Designing a nanobody against a nuclear transport factor 2 family protein

The target is a nuclear transport factor 2 family protein from Alphaproteobacteria.

Target sequence: MTATNPIDRMYDAFATGDVDTIRACFTPDARVWHSFDGDAQDVATAAQAWEALFAHSQERTVGDIRRQATADGFVQQHMFALRLPSGERKAWAVCIVVRIENGLIARLDEYIDRAGALPVGEGTLATPGF

Starting nanobody, numbered sequentially along the chain, as is the target: QVQLQESGGGLVQAGGSLRLSCAASGYTVSVAENGWYRQAPGKEREFVAAIFSSGRTNYADSVKGRFTISRDNAKNTVYLQMNSLKPEDTAVYYCAASLDYLGVANYWGQGTQVTVSS

Backbone model:
């Protein structure tokens, strides 16, 4: 009951920018895939892009989580939001398909339209049409 | 701190070839999304080609089959090989980099002029 889903641990570490904790949420041979790239990558490669995101953003949050179990993991829909150095806030509607092995992420497929960022009002994320 | 410097532009006859180079510093090209964009006078900047961290590439329909993006990780340099050039390829070509997967950390070079004469 006290065990935290590895995706929740990963996104908590996104909020703090703790890349080492994020990587520890994955199995050694885990693959990360994004809908805009089309090819899976190892976690070390994905982590470098996360480091760049963290260096150029603040107040990273995951909200509006909806999770549906699958045979070997789950599907999760959520909103991901951040603040740019300019003070502008942006959010994206995200869907991930996750495979879990031994309590760790073995595969993460992320569906996101990077060009489809939603405007975020002062202090509040926009509610998506899910 | 991040810098992108294009070179290799110039005047070339239609049907000819040019190779553009983009020397990058302040980041590692193999872990970023790198691309080429172009802007003709009086037009909006348009996408030409991209190479993702995985090595996968993508091209605008207007250049597919004629242009090739590549990178040399040892030189931290991105290339655009442009073959079968046409007058409509005349533009300022910009090297671009996105260091994160969401495209919030974006950088541009100063541009290099490519002029294709008939």
């Amino acid at each position: 009951m006290t065990a935290t889903n590895p995706i929740d641990r990963m996104y908590d570490a996104f909020a703090t920018g703790d890349v080492d904790t994020i990587r520890a949420c994955f199995t050694p041979d885990a693959r990360v895939w994004h809908s805009f790239d089309g090819d899976a990558q190892d976690v070390a490669t994905a982590a470098q892009a996360w480091e760049a995101l963290f260096a150029h953003s603040q107040e990273r949050t995951v909200g509006d989580i909806r999770r549906q179990a699958t045979a070997d993991g789950f599907v999760q829909q959520h909103m991901f939001a951040l603040r740019l150095p300019s003070g502008e806030r942006k959010a994206w509607a995200v869907c991930i398909v996750v495979r879990i092995e031994n309590g760790l992420i073995a595969r993460l497929d992320e569906y996101i339209d990077r060009a489809g960022a939603l405007p975020v009002g002062e202090g509040t994320l926009a509610t998506p049409g899910f | 701190q991040v810098q992108l410097q294009e070179s290799g532009g110039g005047l070339v006859q239609a049907g000819g070839s040019l190779r553009l180079s983009c020397a990058a510093s302040g980041y590692t090209v193999s872990v970023a999304e790198n691309g080429w964009y172009r802007q003709a006078p009086g037009k909006e900047r348009e996408f030409v080609a991209a190479i993702f961290s995985s090595g996968r590439t993508n091209y605008a329909d207007s250049v597919k089959g004629r242009f090739t993006i590549s990178r040399d990780n040892a030189k931290n340099t991105v290339y655009l090989q442009m073959n079968s050039l046409k007058p409509e390829d005349t533009a300022v070509y910009y090297c671009a980099a996105s260091l994160d997967y969401l495209g919030v950390a974006n950088y541009w070079g100063q541009g290099t002029q490519v002029t294709v004469s008939s």

All structures and binding outcomes here are computer predictions, not measurements.

1. What happens when the binder's valine 104, in CDR3, is changed to methionine? The design ranks lower than the start. Valine rests against target Leu84, while the longer methionine also reaches Leu53, Leu82 and Trp92. A greasy side chain should suit this hydrophobic patch, so the extra contacts do not explain the loss, though a flexible methionine may be costly to hold in place.

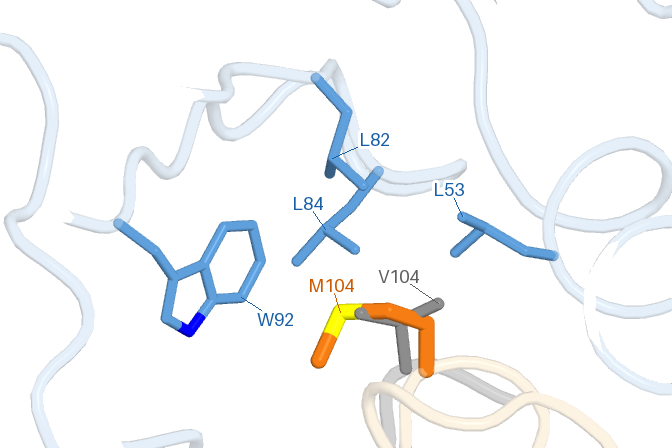
Valine 104 to methionine near target Leu53, Leu82, Leu84 and Trp92, with the old side chain gray, the new one orange and the target's residues blue. These views use one predicted model apiece and draw its polar contacts as dashes; only those that persist from model to model count as bonds in the text.

2. How does the binder fare with valine 31 to leucine, in CDR1? Predicted affinity is essentially unchanged. Valine only grazes target Gln48, and leucine grazes Thr45 as well, probably too lightly to matter. Elsewhere, binder Arg56 settles against target Asp37 while binder Ser54 loses its hydrogen bond to that residue. The starting design stays.

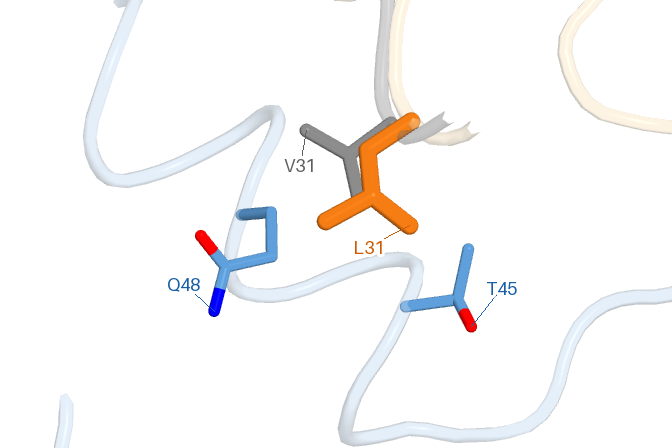
Valine 31 to leucine, beside target Thr45 and Gln48.

3. What follows from pairing arginine 56 to tryptophan, in the binder's CDR2, with tyrosine 107 to threonine, in CDR3? The pair scores below the start. Arg56 had brushed target Asp37 and Gly38, and Tyr107 had hydrogen bonded to target His56. The variant cannot be placed reliably, so its contacts are unknown. Losing a positive charge beside an acidic loop could matter, as could shortening the tyrosine, but the two effects cannot be separated.

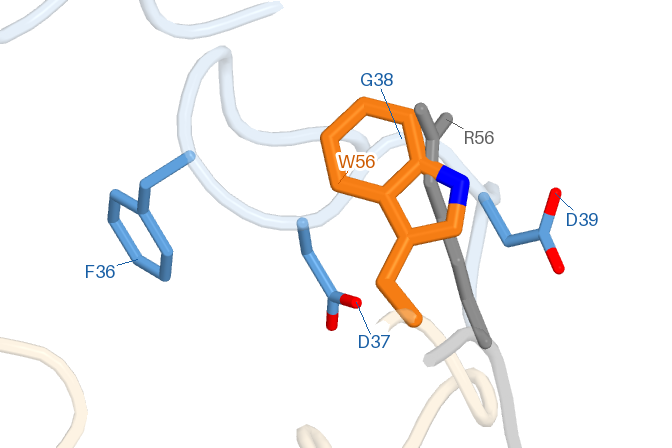
Arginine 56 to tryptophan, with target Phe36, Asp37, Gly38 and Asp39.

4. What does glycine 103 to arginine do in the binder's CDR3? Predicted affinity increases, making this the best design so far. Glycine had no consistent contact, whereas arginine lies against target Arg114. Like charges ordinarily repel, but arginines can stack their flat ends, and replacing glycine may also steady the loop. Either could account for the gain. Binder Arg56 also meets target Asp37, as binder Ser54 gives up its hydrogen bond there.

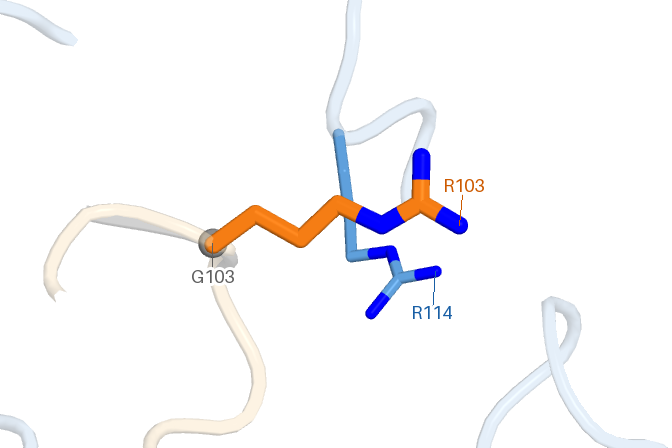
Glycine 103 to arginine, next to target Arg114.

5. With Arg103 carried forward, where do the binder substitutions serine 54 to alanine and tyrosine 107 to glycine leave the design? It ranks lower than the best design so far. Ser54, in CDR2, had hydrogen bonded to target Asp39. Alanine lacks the hydroxyl, though it touches Asp37 and Asp39 and bonds to Asp37 through its backbone. Gly107 loses the bond to target His56, while binder Arg56 gains one to the backbone of target Phe36. Either missing hydroxyl could contribute to the decline.

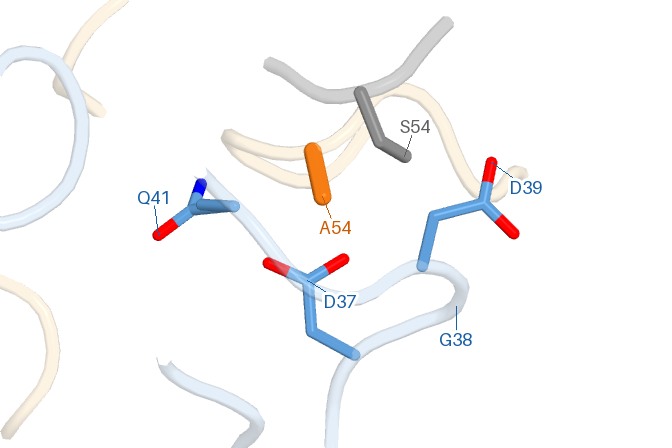
Serine 54 to alanine, with target Asp37, Gly38, Asp39 and Gln41.

6. What is the effect of leucine 102 to proline, in the binder's CDR3? Predicted affinity decreases sharply. Leucine had nestled among target Leu53, Phe80 and Trp92, and the proline variant yields no trustworthy binding arrangement. Proline is shorter and restricts the backbone, so it probably both underfills this hydrophobic pocket and distorts the loop.

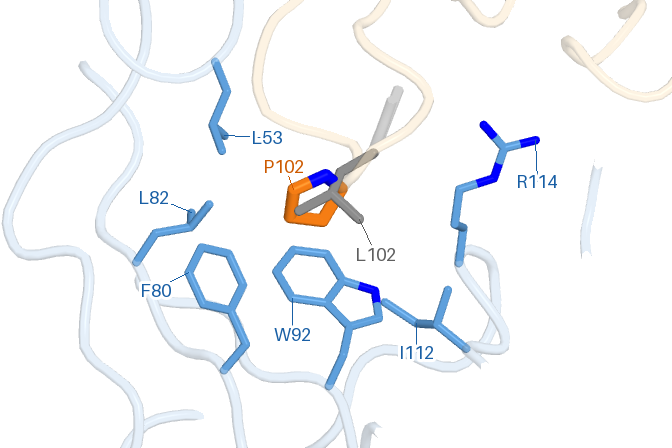
Leucine 102 to proline, among target Leu53, Phe80, Leu82, Trp92, Ile112 and Arg114.

7. How does phenylalanine 52 to leucine, in the binder's CDR2, compare? It scores level with the best design so far and is not kept. Both side chains lean on target Asp37, which suggests that this contact needs no aromatic ring. Binder Ser54 regains its hydrogen bond to Asp37 as binder Arg56 moves off that residue.

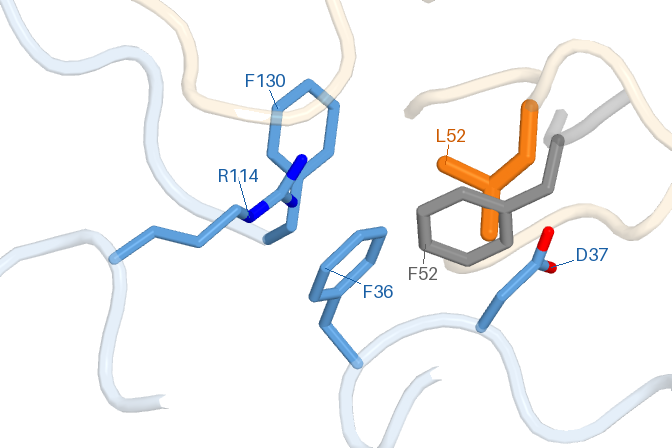
Phenylalanine 52 to leucine, with target Phe36, Asp37, Arg114 and Phe130.

8. What comes of changing the binder's aspartate 100, in CDR3, to tyrosine? The variant ranks much lower. Aspartate sits against target Ala52 and Leu53, while tyrosine lies against Ala49, Trp50 and Leu53. Its neighbor, binder Tyr101, loses touch with Trp50 and Leu53. The new ring suits those residues chemically, but it appears to displace a ring that was already well seated.

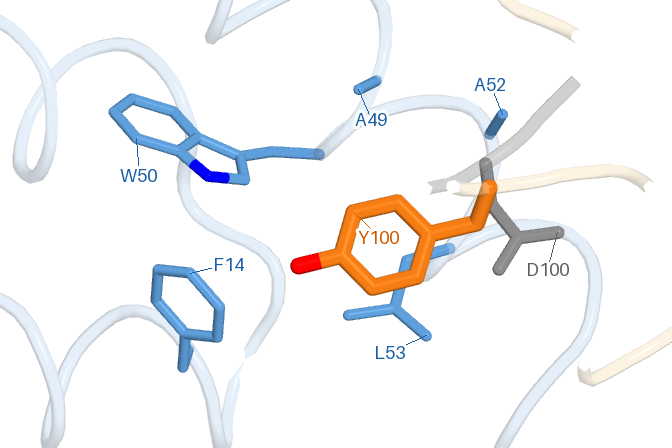
Aspartate 100 to tyrosine, with target Phe14, Ala49, Trp50, Ala52 and Leu53.

9. How does the binder respond to valine 104 to leucine together with tyrosine 107 to asparagine? It scores below the best design so far. Valine here touches target Leu84 and Trp92, and leucine adds Leu53, His56 and Leu82. Asn107 loses the hydrogen bond to target His56, and new contacts from binder Val31, Ser53 and Arg56 do not compensate. The result echoes both the larger residue in step 1 and the earlier replacements of Tyr107, so neither substitution can be singled out.

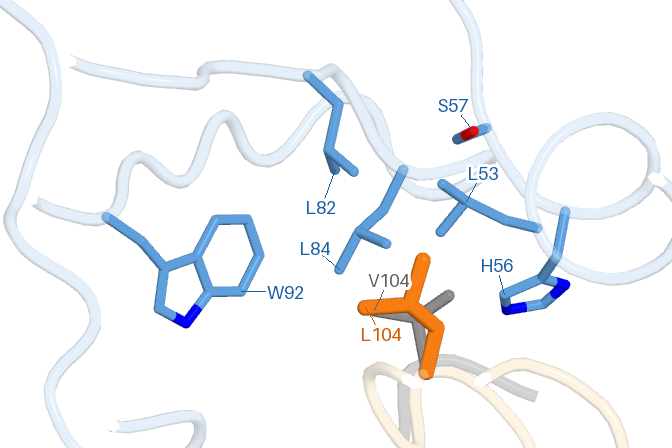
Valine 104 to leucine, with target Leu53, His56, Ser57, Leu82, Leu84 and Trp92.

10. What happens with glutamate 33 to tyrosine, in the binder's CDR1? There is a large decrease in predicted affinity. Glutamate had formed a salt bridge with target Arg114, and with tyrosine the binder's position becomes uncertain. A bulky neutral ring cannot replace that charge pairing, which may be especially useful with binder Arg103 also close to Arg114.

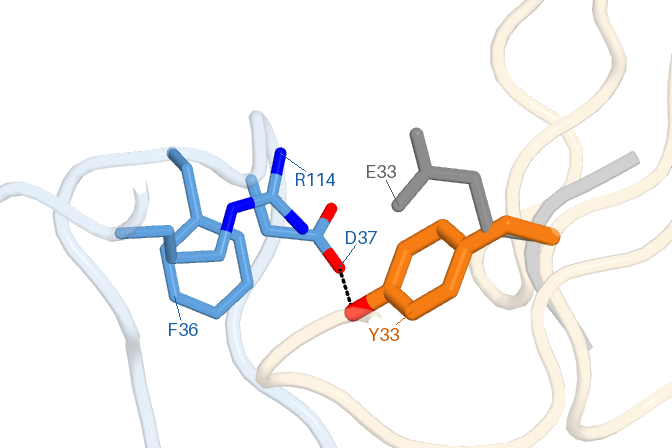
Glutamate 33 to tyrosine, near target Phe36, Asp37 and Arg114.

11. What does the binder's valine 31 to alanine do to the ranking? The design holds about the same rank. Alanine touches target Gln48 just as valine does in the best design so far, so valine's branches seem dispensable. Binder Arg56 loses a hydrogen bond to the backbone of target Asp37 at no evident cost.

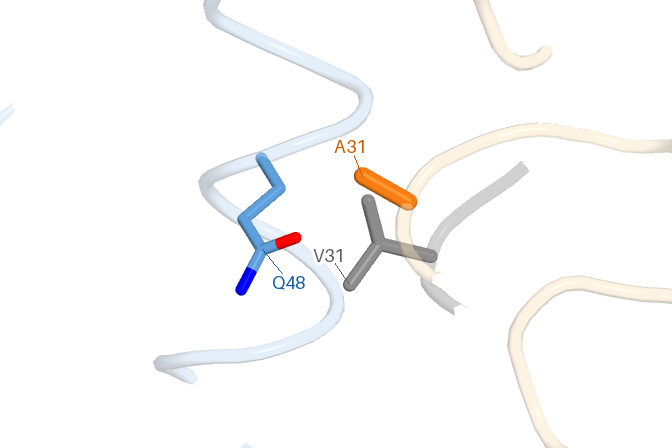
Valine 31 to alanine, beside target Gln48.

12. And what about valine 31 to tyrosine at the same binder position? Again, predicted affinity hardly moves. Tyrosine keeps the contact with target Gln48, and binder Val104 picks up target Leu53. With small, medium and aromatic residues all scoring alike, position 31 probably lies at a roomy edge of the interface. Valine stays.

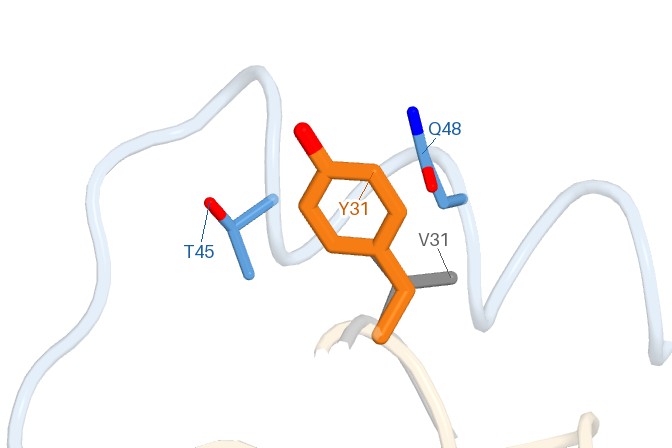
Valine 31 to tyrosine, beside target Thr45 and Gln48.

13. How does serine 53 to valine, in the binder's CDR2, turn out? It ranks higher and becomes the best design so far. Serine's hydrogen bond to target Gln41 disappears, and valine only skims Asp37, Gln41 and Thr45. However, binder Ser54 now bonds to target Asp37 through both backbone and side chain, and binder Tyr101 reaches target Ala49. The benefit seems indirect, perhaps because the branched valine favors a loop shape that seats its neighbor better.

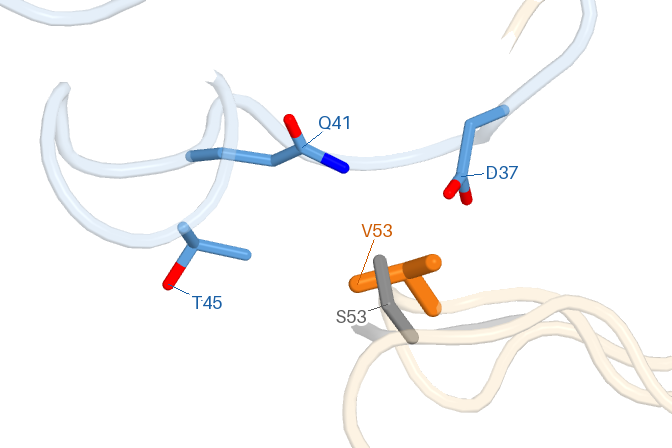
Serine 53 to valine, with target Asp37, Gln41 and Thr45.

14. On the design carrying Val53 and Arg103, what results from alanine 32 to proline, in CDR1, plus asparagine 58 to aspartate, in CDR2? The pair scores above the best design so far, and both substitutions are kept. Neither binder position holds a lasting contact with the target, before or after. Nearby, binder Val29 takes over from Val31 against target Gln48, and binder Ser30 hydrogen bonds to Gln48 through backbone and side chain. Proline may reshape CDR1, but without either substitution tested alone, the credit belongs to the pair.

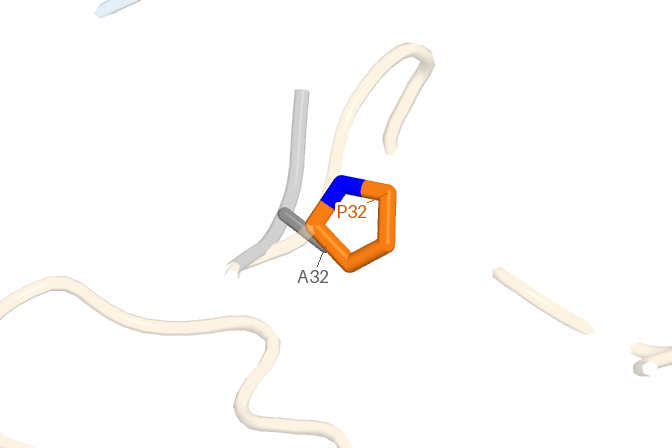
Alanine 32 to proline, with no target residue close enough to be drawn.

15. What is the outcome of the binder's phenylalanine 52 to leucine combined with tyrosine 101 to phenylalanine? Predicted affinity decreases. Both positions lose contact with target Phe36. Leu52 still meets target Asp37, and Phe101 keeps target His34, Trp50, Leu53 and the backbone hydrogen bond to Arg114. Binder Val29 and Ser30 also let go of target Gln48. Leu52 was neutral in step 7, which casts suspicion on the lost tyrosine hydroxyl, but Phe52 was not touching Phe36 then, so the cause remains open.

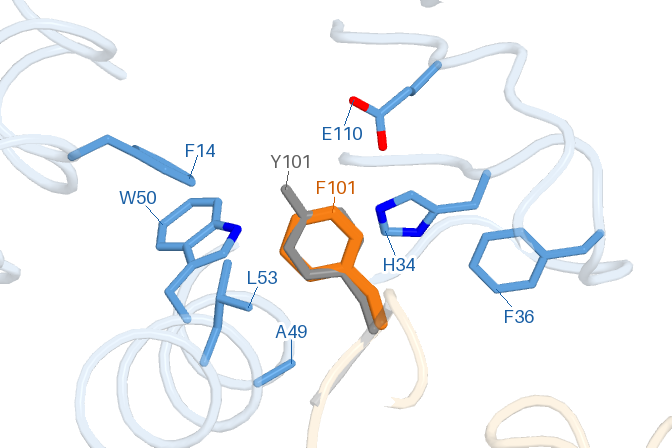
Tyrosine 101 to phenylalanine, with target Phe14, His34, Phe36, Ala49, Trp50, Leu53 and Glu110.

16. Where does the binder's serine 54 to tyrosine place the design? It falls far below the best design so far. Serine had hydrogen bonded to target Asp37 and rested on Asp39. Tyrosine loses the Asp37 bonds and lies along Asp39, Ala40 and Gln41. Binder Phe52 leaves target Phe36, and CDR1 loses part of its hold on target Gln48. The ring seems too large for the serine's place against this acidic loop.

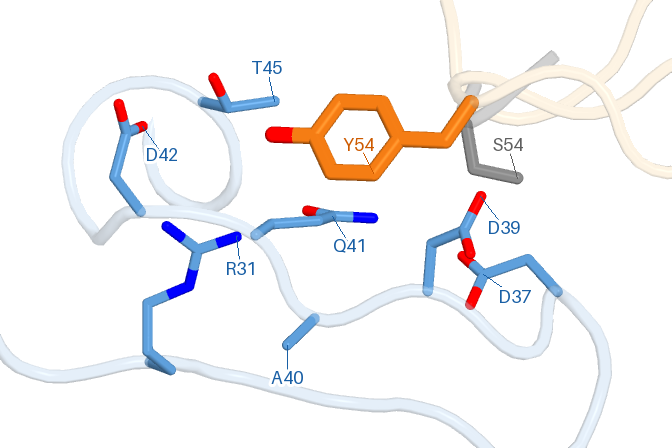
Serine 54 to tyrosine, with target Arg31, Asp37, Asp39, Ala40, Gln41, Asp42 and Thr45.

17. How does serine 54 to phenylalanine fare in the binder? It also ranks much lower. Phenylalanine keeps the backbone bond to target Asp37 and touches Gln41 and Thr45, but offers no side-chain hydrogen bond. Binder Val29 and Ser30 lose target Gln48, despite new contacts from binder Val31, Leu99 and Leu102. Since both aromatic residues fare poorly, with or without a hydroxyl, bulk is the likely shared problem.

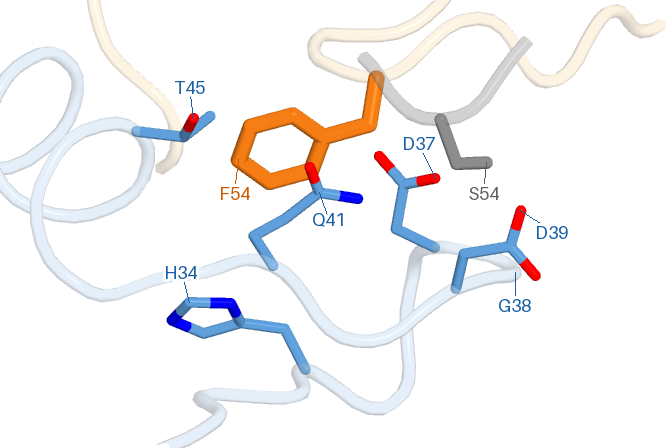
Serine 54 to phenylalanine, with target His34, Asp37, Gly38, Asp39, Gln41 and Thr45.

The best design overall comes from step 14 and carries alanine 32 to proline, serine 53 to valine, asparagine 58 to aspartate and glycine 103 to arginine. It ranks far higher than the start, and its interface is modelled with confidence.

Final sequence: QVQLQESGGGLVQAGGSLRLSCAASGYTVSVPENGWYRQAPGKEREFVAAIFVSGRTDYADSVKGRFTISRDNAKNTVYLQMNSLKPEDTAVYYCAASLDYLRVANYWGQGTQVTVSS

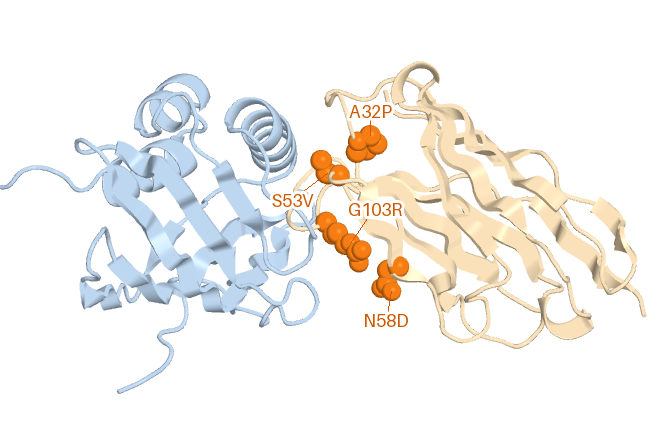
The whole final complex, with the target pale blue, the binder pale orange and the side chains that differ from the start as orange spheres.

For this target, the predictions favor a CDR3 fitted closely to the hydrophobic surface. Binder Tyr101 supplies a ring against target His34, Phe36, Trp50 and Leu53, and binder Leu102 supplies an aliphatic side chain among target Leu53, Phe80 and Trp92. They are best flanked by the compact Asp100 and Val104. Binder Tyr107 is worth keeping for its hydrogen bond to target His56, although it was only ever replaced alongside another residue.

Around target Arg114, the predictions favor an acidic partner at binder position 33 and, despite the like charge, arginine over glycine at 103. The target's Asp37 to Asp39 loop is best met by a small hydrogen-bonding serine at binder position 54, with valine at 53 and Phe52 and Arg56 alongside. Binder Pro32 and Asp58 are favored as a pair, accompanied by Val29 and Ser30 engaging target Gln48, while position 31 tolerates a range of sizes.

The substitutions to avoid in the binder are aromatic rings at 33, 54 and 100, proline at 102 and probably longer side chains at 104. Touching more of this target does not by itself raise predicted affinity, particularly when the added bulk unseats contacts already in place.